# Minibinder mutations against AhpD

The target was alkyl hydroperoxide reductase AhpD from Rhodobacterales.

Target sequence: MTRIAEVAPEHATGAVSETYAAIARTLGRVPNMARVMGTQPIYLDIYMMMRAKIAEGRLDARIREAIAVTISAENGCDYCEAAHATTAIRAFDTPGDEVDAWRCATSSDPALAPVLALARRLNETRGALEDGDLEAARAAGLSDADIIEVLGVVVMNIATNYLNRLARTDLDFPSPQDVVK

Starting minibinder: DLLNDFEVGVLRAFVDNGLFADNPDFRKLAAALRRYDDDPTEATLRELDSHHRKLMKESPEYKAAFAKSYSAFT

Folding the sequences together gives this model.
Amino acid sequence: MTRIAEVAPEHATGAVSETYAAIARTLGRVPNMARVMGTQPIYLDIYMMMRAKIAEGRLDARIREAIAVTISAENGCDYCEAAHATTAIRAFDTPGDEVDAWRCATSSDPALAPVLALARRLNETRGALEDGDLEAARAAGLSDADIIEVLGVVVMNIATNYLNRLARTDLDFPSPQDVVK
Amino acid sequence: DLLNDFEVGVLRAFVDNGLFADNPDFRKLAAALRRYDDDPTEATLRELDSHHRKLMKESPEYKAAFAKSYSAFT
């Protein structure tokens, strides 16, 4: 049961109503997370802007979903993990055992594995990577721009992880258990 | 696993936005969506799901759009 107020689409006004309309044009609905964010419109606006800018980056959508699964599992956000695992499986045809690997910051894809390891370390250290972590990312071929982009995706997921854990946002996706089976 | 409510919403958004209107397989999906909306049963959902699966398999553009919509907010 959600413990933070939500703004239902039928009660939304002004900028929140406009943002909800934009979300609904893409998704056909306003997800529960957006209804929580709409309670403080500046948080919703910041998140929408961050999403839009990160989507222009060099990391493709599948890599971003893998990072999201890793970080959401690490931070214990059930809403986020259900959403990202579902997307990985249903939209990107990711095998369930690969999604399980992502939850542990690993991957069978050697190009993806170091990205997830970096993302996990950024989250665990709260940005204070050890020199060895940075060296490993560089040895794997990540430029400084790539590393900063991974940080951006991590922070974006922390913003949703913390929001949904604070609010105990109700799932409007299959549970993580249902998705992996 | 059949389409969940979130995914049906994405398909409804495709129809409402006029996407893939020239694709005959998508027009069949749109008709199936109307039948599901009029009478939401497992049978009408299975029909809708079958058209969705065909498009996911056969249309790279549809598959890309579906993935983009899934990742658009979360």

None of these binders was made or assayed; all structures and binding effects are computed predictions.

## Step 1: T74F

T74F was introduced into the binder, with essentially no change in predicted binding. The C-terminal Thr74 had rested on the target's Ala83 and Phe173. Phenylalanine also reached Pro31, Met33 and Tyr79, while its backbone hydrogen bond moved from His84 to Arg51. The extra hydrophobic contact brought no evident benefit, and the starting design remained the parent, the best design so far.

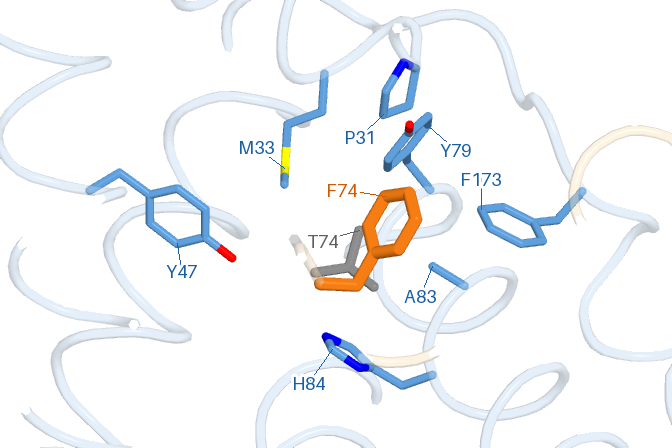
T74F, with the old side chain in gray, the new one in orange and target residues, including Pro31, Met33, Tyr79 and Phe173, in blue. The close-ups each come from a single predicted structure, whose polar contacts are dashed; the discussion ignores those that don't recur across predictions.

## Step 2: G9S+T74F

The verdict on G9S+T74F was a predicted improvement. Gly9, in the binder's first helix, had only grazed the target. Serine hydrogen-bonded to the backbone of target Leu27 and lay against Gly28 and Arg29, while Phe74 sat as before. Since T74F alone had been neutral, the small polar serine probably made the difference, alone or together with Phe74. Both mutations entered the parent.

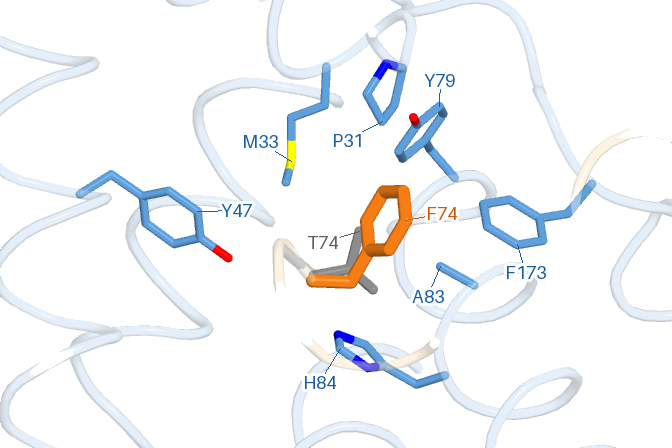
T74F beside target Pro31, Met33, Tyr79, Ala83 and Phe173.

## Step 3: F6W

For F6W, the predicted outcome was a loss of affinity. Phe6, in the first helix, had nestled against the target's Leu27 and Phe173. Tryptophan touched these along with Arg29, Pro31 and Asp172, but the backbone hydrogen bond between binder Val10 and target Leu27 disappeared. The larger ring may have nudged the helix out of position. Phe6 stayed.

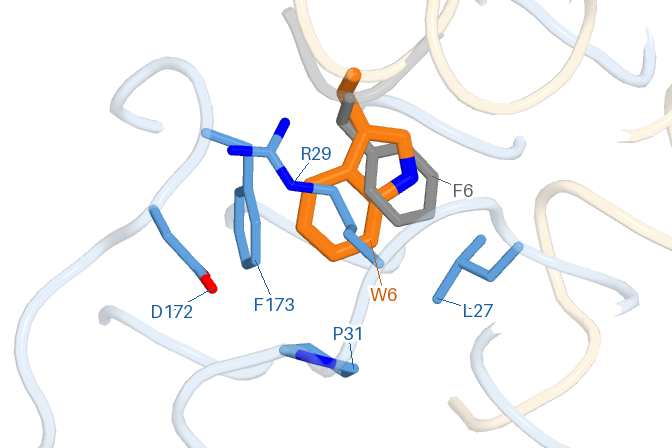
F6W among target Leu27, Arg29, Pro31, Asp172 and Phe173.

## Step 4: M56L+S69P+F74M

M56L+S69P+F74M hurt modelled binding severely. In the binder's third helix, Leu56 lost methionine's faint target contact. Pro69 leaned on target Thr26, but placed a residue lacking a backbone NH in the fourth helix. Met74 gave up the ring's contacts with target Pro31, Tyr79 and Phe173, though it reached His84 and Tyr47. Helix distortion and poorer terminal packing were both plausible causes, and the set was discarded.

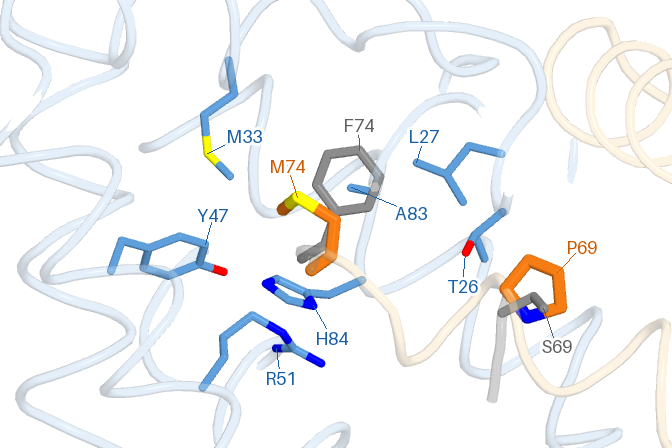
F74M and S69P with target Thr26, Met33, Tyr47, Arg51, Ala83 and His84.

## Step 5: S69N

With S69N, predicted binding was about the same. Ser69 had scarcely reached the target, whereas asparagine lay against Thr26 and hydrogen-bonded to its backbone. Such a bond may only have replaced one with water. The parent was unchanged.

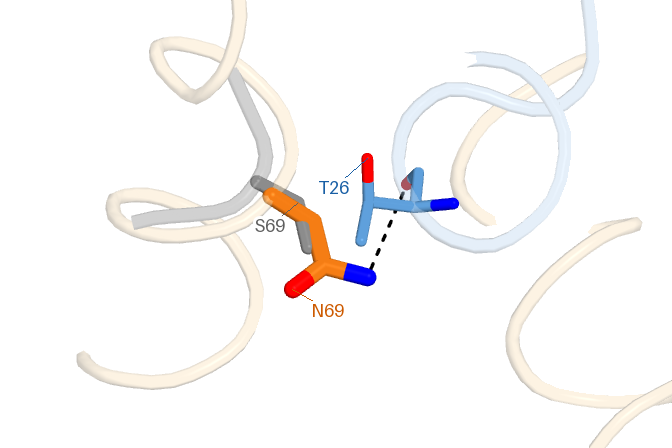
S69N next to target Thr26.

## Step 6: D1E+F73Y

D1E+F73Y was predicted to be an impaired binder. Glu1 preserved the N-terminal backbone hydrogen bond to target Arg90. Phe73 had occupied a largely hydrophobic site formed by the target's Ile23, Pro31, Met33, Ala34, Tyr47 and Met48. Of these, tyrosine kept only Ile23 and Met48, and it shifted toward Leu27. That made position 73 the likelier cause, though this pair could not establish it. Neither mutation was kept.

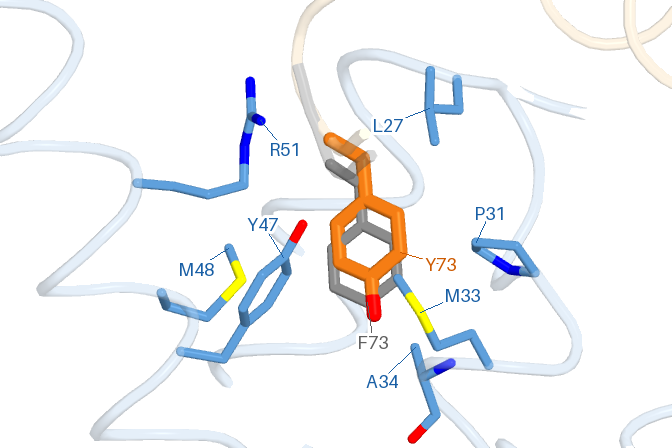
F73Y with target Leu27, Pro31, Met33, Ala34, Tyr47 and Met48.

## Step 7: E7D+S69R

The computed result for E7D+S69R was lower affinity. In the first helix, the shorter Asp7 retained glutamate's salt bridge to target Arg90, although binder Asp1 lost its backbone hydrogen bond to that arginine. Arg69 stretched across target Thr26 and hydrogen-bonded to the backbone of Arg25. This exchange of bonds did not clearly explain the decline, and the parent stood.

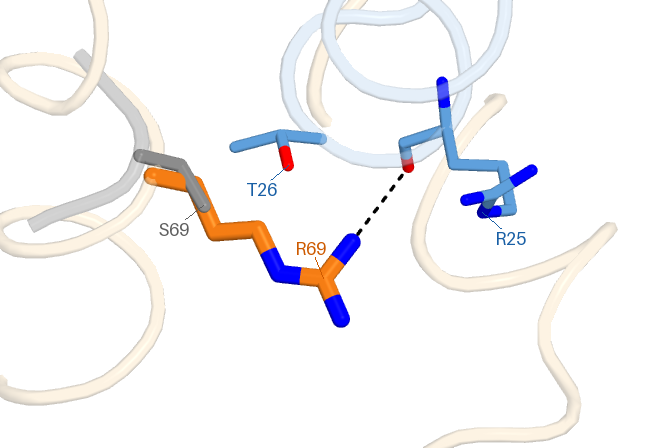
S69R beside target Arg25 and Thr26.

## Step 8: F73Y

F73Y on its own weakened predicted binding. The ring again left the target's Pro31, Met33 and Ala34, this time touching Thr26 and Leu27, even though the backbone hydrogen bond to Tyr47 survived. The site apparently had little room or polar support for a hydroxyl. Phe73 was retained.

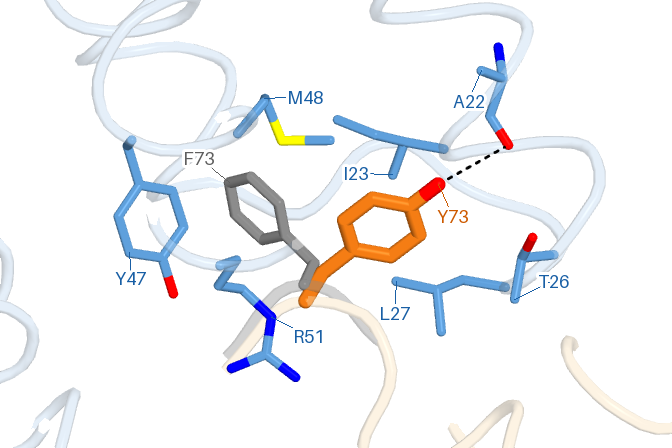
F73Y near target Ile23, Thr26, Leu27, Tyr47 and Met48.

## Step 9: D5Y+D49W

D5Y+D49W produced a decline in modelled binding. Tyr5, in the first helix, only brushed target Arg29 and Asp172, and position 49, in the third, had no lasting target contact with either side chain. The contacts did not explain the result, and both aspartates stayed.

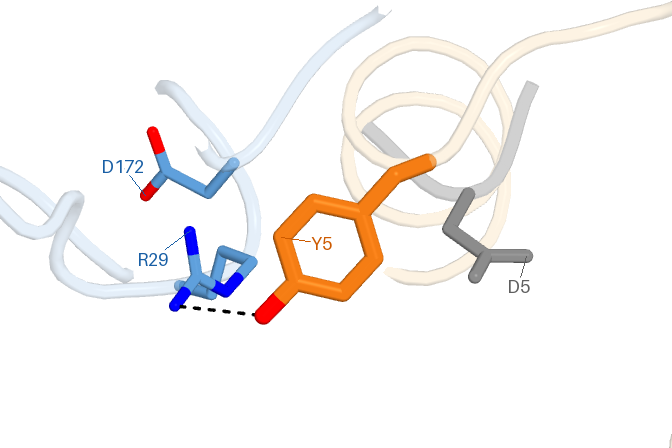
D5Y near target Arg29 and Asp172.

## Step 10: E7D+F14M+S69R

E7D+F14M+S69R came out as a better binder in the prediction. Asp7 kept the salt bridge to target Arg90, Arg69 hydrogen-bonded to the backbones of both Arg25 and Thr26, and binder Ser71 gained contact with target Phe92.

Only F14M separated this variant from the weaker one in step 7, yet neither residue at position 14, in the first helix, steadily touched the target. Methionine may have acted indirectly, by changing how the binder's helices settled. All three mutations were carried forward.

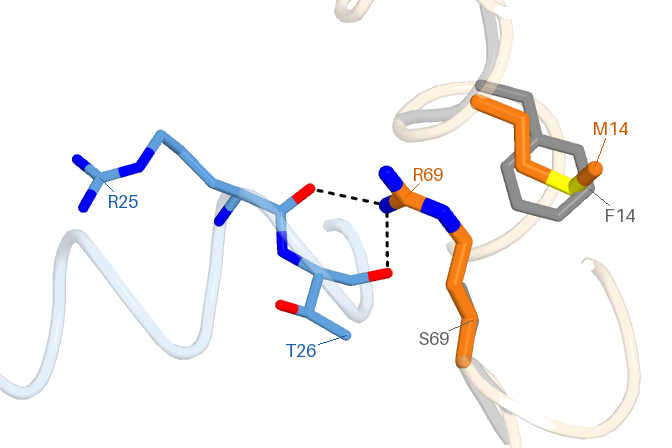
S69R and F14M, shown with target Arg25 and Thr26.

## Step 11: F6R+A67Y

For F6R+A67Y, a large loss of affinity was predicted. Arg6 hydrogen-bonded to target Thr87 and the Ala83 backbone but abandoned Leu27 and Arg29. Nearby, binder Ser9 lost its packing and Val10 its backbone bond to the target. In the fourth helix, Tyr67 touched the same target residues as alanine, Ala91 and Phe92. A charge in place of the Phe6 ring seemed the likelier problem, though crowding by tyrosine remained possible. Both were dropped.

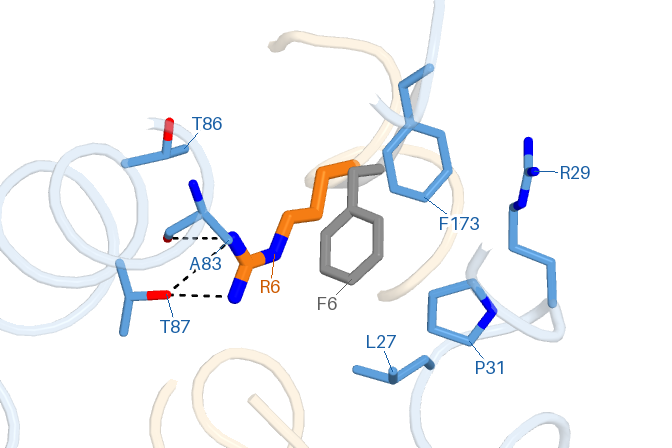
F6R among target Leu27, Arg29, Ala83, Thr87 and Phe173.

## Step 12: S9D

S9D was roughly neutral for computed binding. Aspartate gave up serine's hydrogen bond to the target's Leu27 backbone and formed a salt bridge with Arg29. One polar interaction seemingly compensated for the other, and the parent kept Ser9.

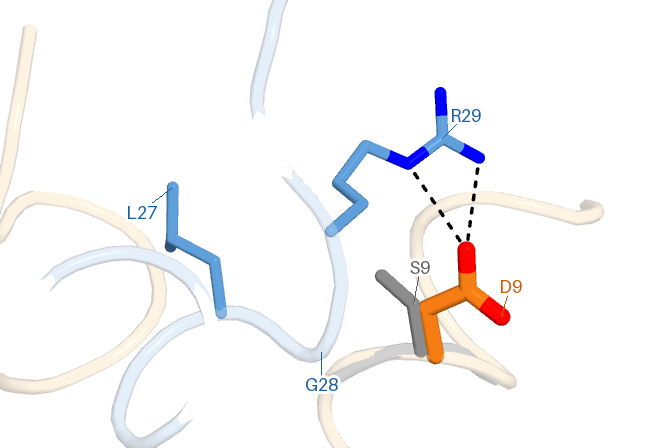
S9D beside target Leu27, Gly28 and Arg29.

## Step 13: N4L

N4L gave an improvement in predicted binding. Asn4, in the binder's N-terminal loop, had made only glancing contact. Leucine settled against target Arg90 and Pro174, probably because a nonpolar side chain suited the proline ring and the aliphatic stem of the arginine. Leu4 joined the parent.

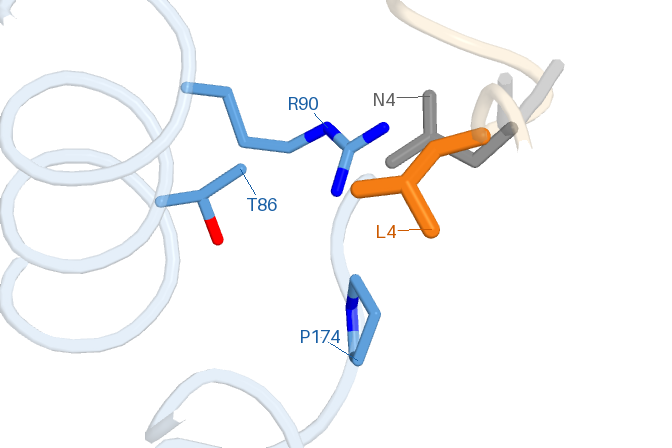
N4L with target Thr86, Arg90 and Pro174.

## Step 14: L4N+S9N+F73K

The predicted verdict on L4N+S9N+F73K was a badly impaired binder. Asn4 undid the packing just gained, and Asn9 lacked serine's hydrogen bond to target Leu27. Lys73 left the hydrophobic site and touched only Leu27, as might be expected of a charged side chain. All three losses could have contributed, and none of the mutations was adopted.

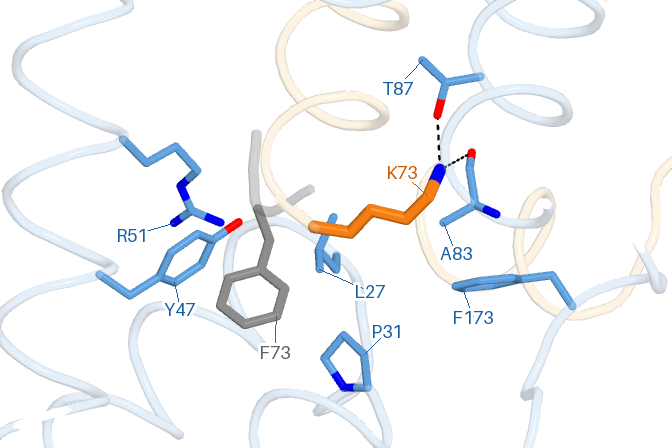
F73K with target Leu27, Pro31, Tyr47 and Arg51.

## Step 15: S9E

The expected effect of S9E was a drop in affinity. Glutamate still lay against target Gly28 and Arg29, but made neither serine's hydrogen bond nor aspartate's salt bridge. It was perhaps too long to place its charge usefully. Ser9 remained.

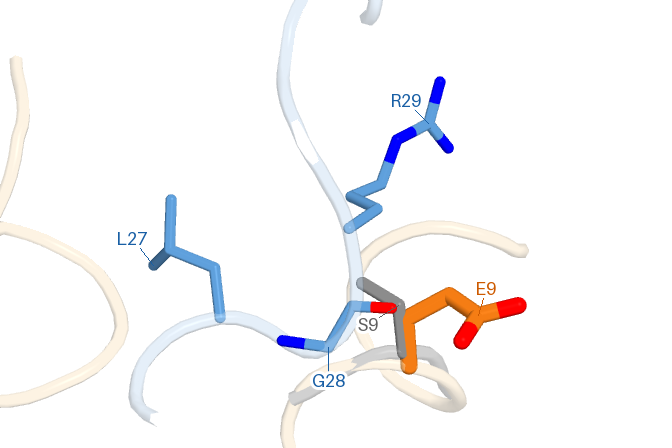
S9E beside target Leu27, Gly28 and Arg29.

## Step 16: D16A

D16A made little difference to modelled binding. Neither side chain at this first-helix position held any steady target contact, and neighboring Asn17 lost its packing against target Arg25 at no apparent cost. The parent was left as it was.

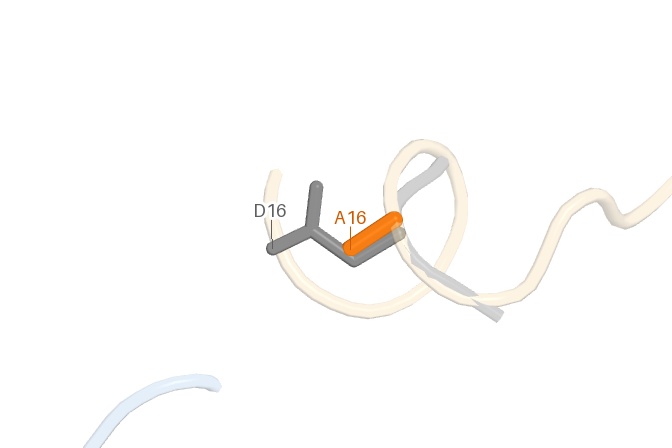
D16A, with no target residue close enough to be drawn.

## Step 17: L3M+F6L

L3M+F6L led to a predicted decline in binding. Position 3, in the N-terminal loop, only skimmed target Arg90 before and after. Leu6 kept target Arg29 and Phe173 but no longer reached Leu27, and binder Ser9, Asn17 and Phe74 also lost some packing. Leucine may have underfilled the ring's space, although it was not tried alone. The pair was set aside.

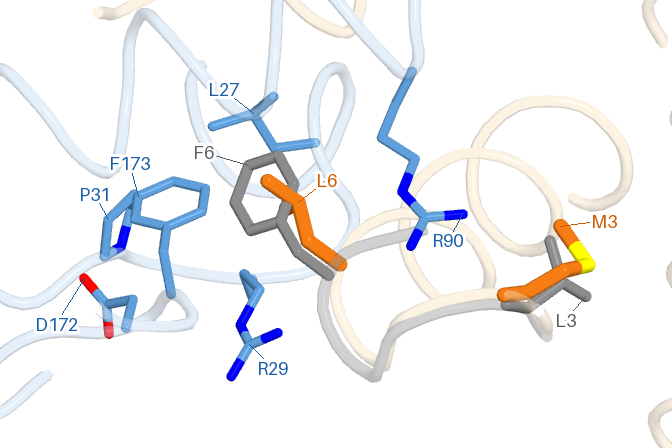
F6L and L3M with target Leu27, Arg29, Arg90 and Phe173.

## Step 18: D1S+L4D+R53K

D1S+L4D+R53K was computed to be a weaker binder. Ser1 lost aspartate's contact with target Lys181, and position 53, in the third helix, had no stable target contact either way. Asp4 formed a salt bridge with target Arg90 but surrendered leucine's packing there and on Pro174. This was consistent with a nonpolar preference at position 4, without isolating it. The parent was retained.

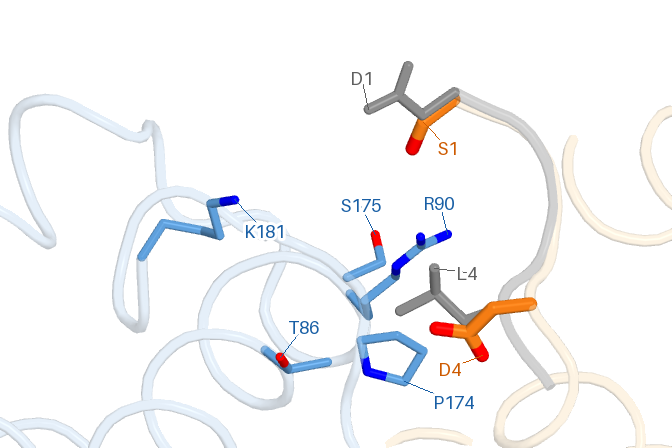
L4D and D1S near target Arg90, Pro174 and Lys181.

## Final design

The best design was the parent from step 13, carrying N4L+E7D+G9S+F14M+S69R+T74F. It was predicted to bind far better than the starting design, with a confidently modelled interface.

Final sequence: DLLLDFDVSVLRAMVDNGLFADNPDFRKLAAALRRYDDDPTEATLRELDSHHRKLMKESPEYKAAFAKRYSAFF

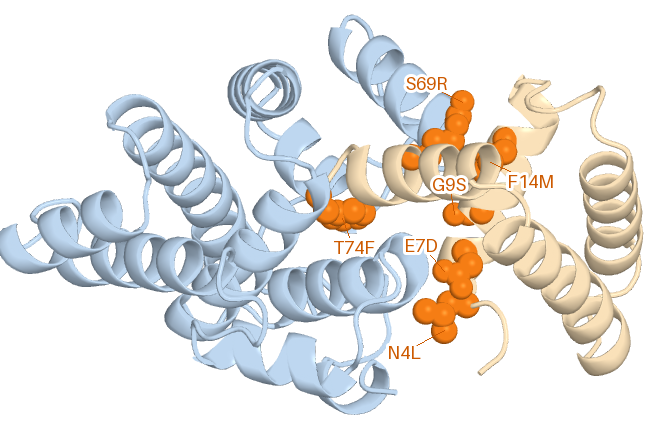
The whole final complex, with the target in pale blue, the binder in pale orange and side chains that differ from the start as orange spheres.

## What the target wants

The predictions favored phenylalanine at binder position 73, in the hydrophobic site around target Met33 and Met48, and at position 6, between target Leu27 and Phe173. They also favored nonpolar leucine at position 4, against target Arg90 and Pro174, and a short polar residue at position 9: serine bonding to the target's Leu27 backbone, or aspartate pairing with Arg29.

Binder Val10, Phe66, Ala67, Tyr70 and Phe74 supplied further packing, while Asp7 and Lys63 paired with target Arg90 and Asp93. Asp7 and Arg69 were favored only in company with Met14, which made no steady target contact.

The models argued against tyrosine at position 73, tryptophan at 6 and glutamate at 9. Less certainly, because they appeared only in combinations, they disfavored lysine at 73, arginine or leucine at 6, aspartate at 4 and proline at 69. Added contacts alone did not reliably raise predicted affinity, especially when they displaced existing packing or backbone hydrogen bonds.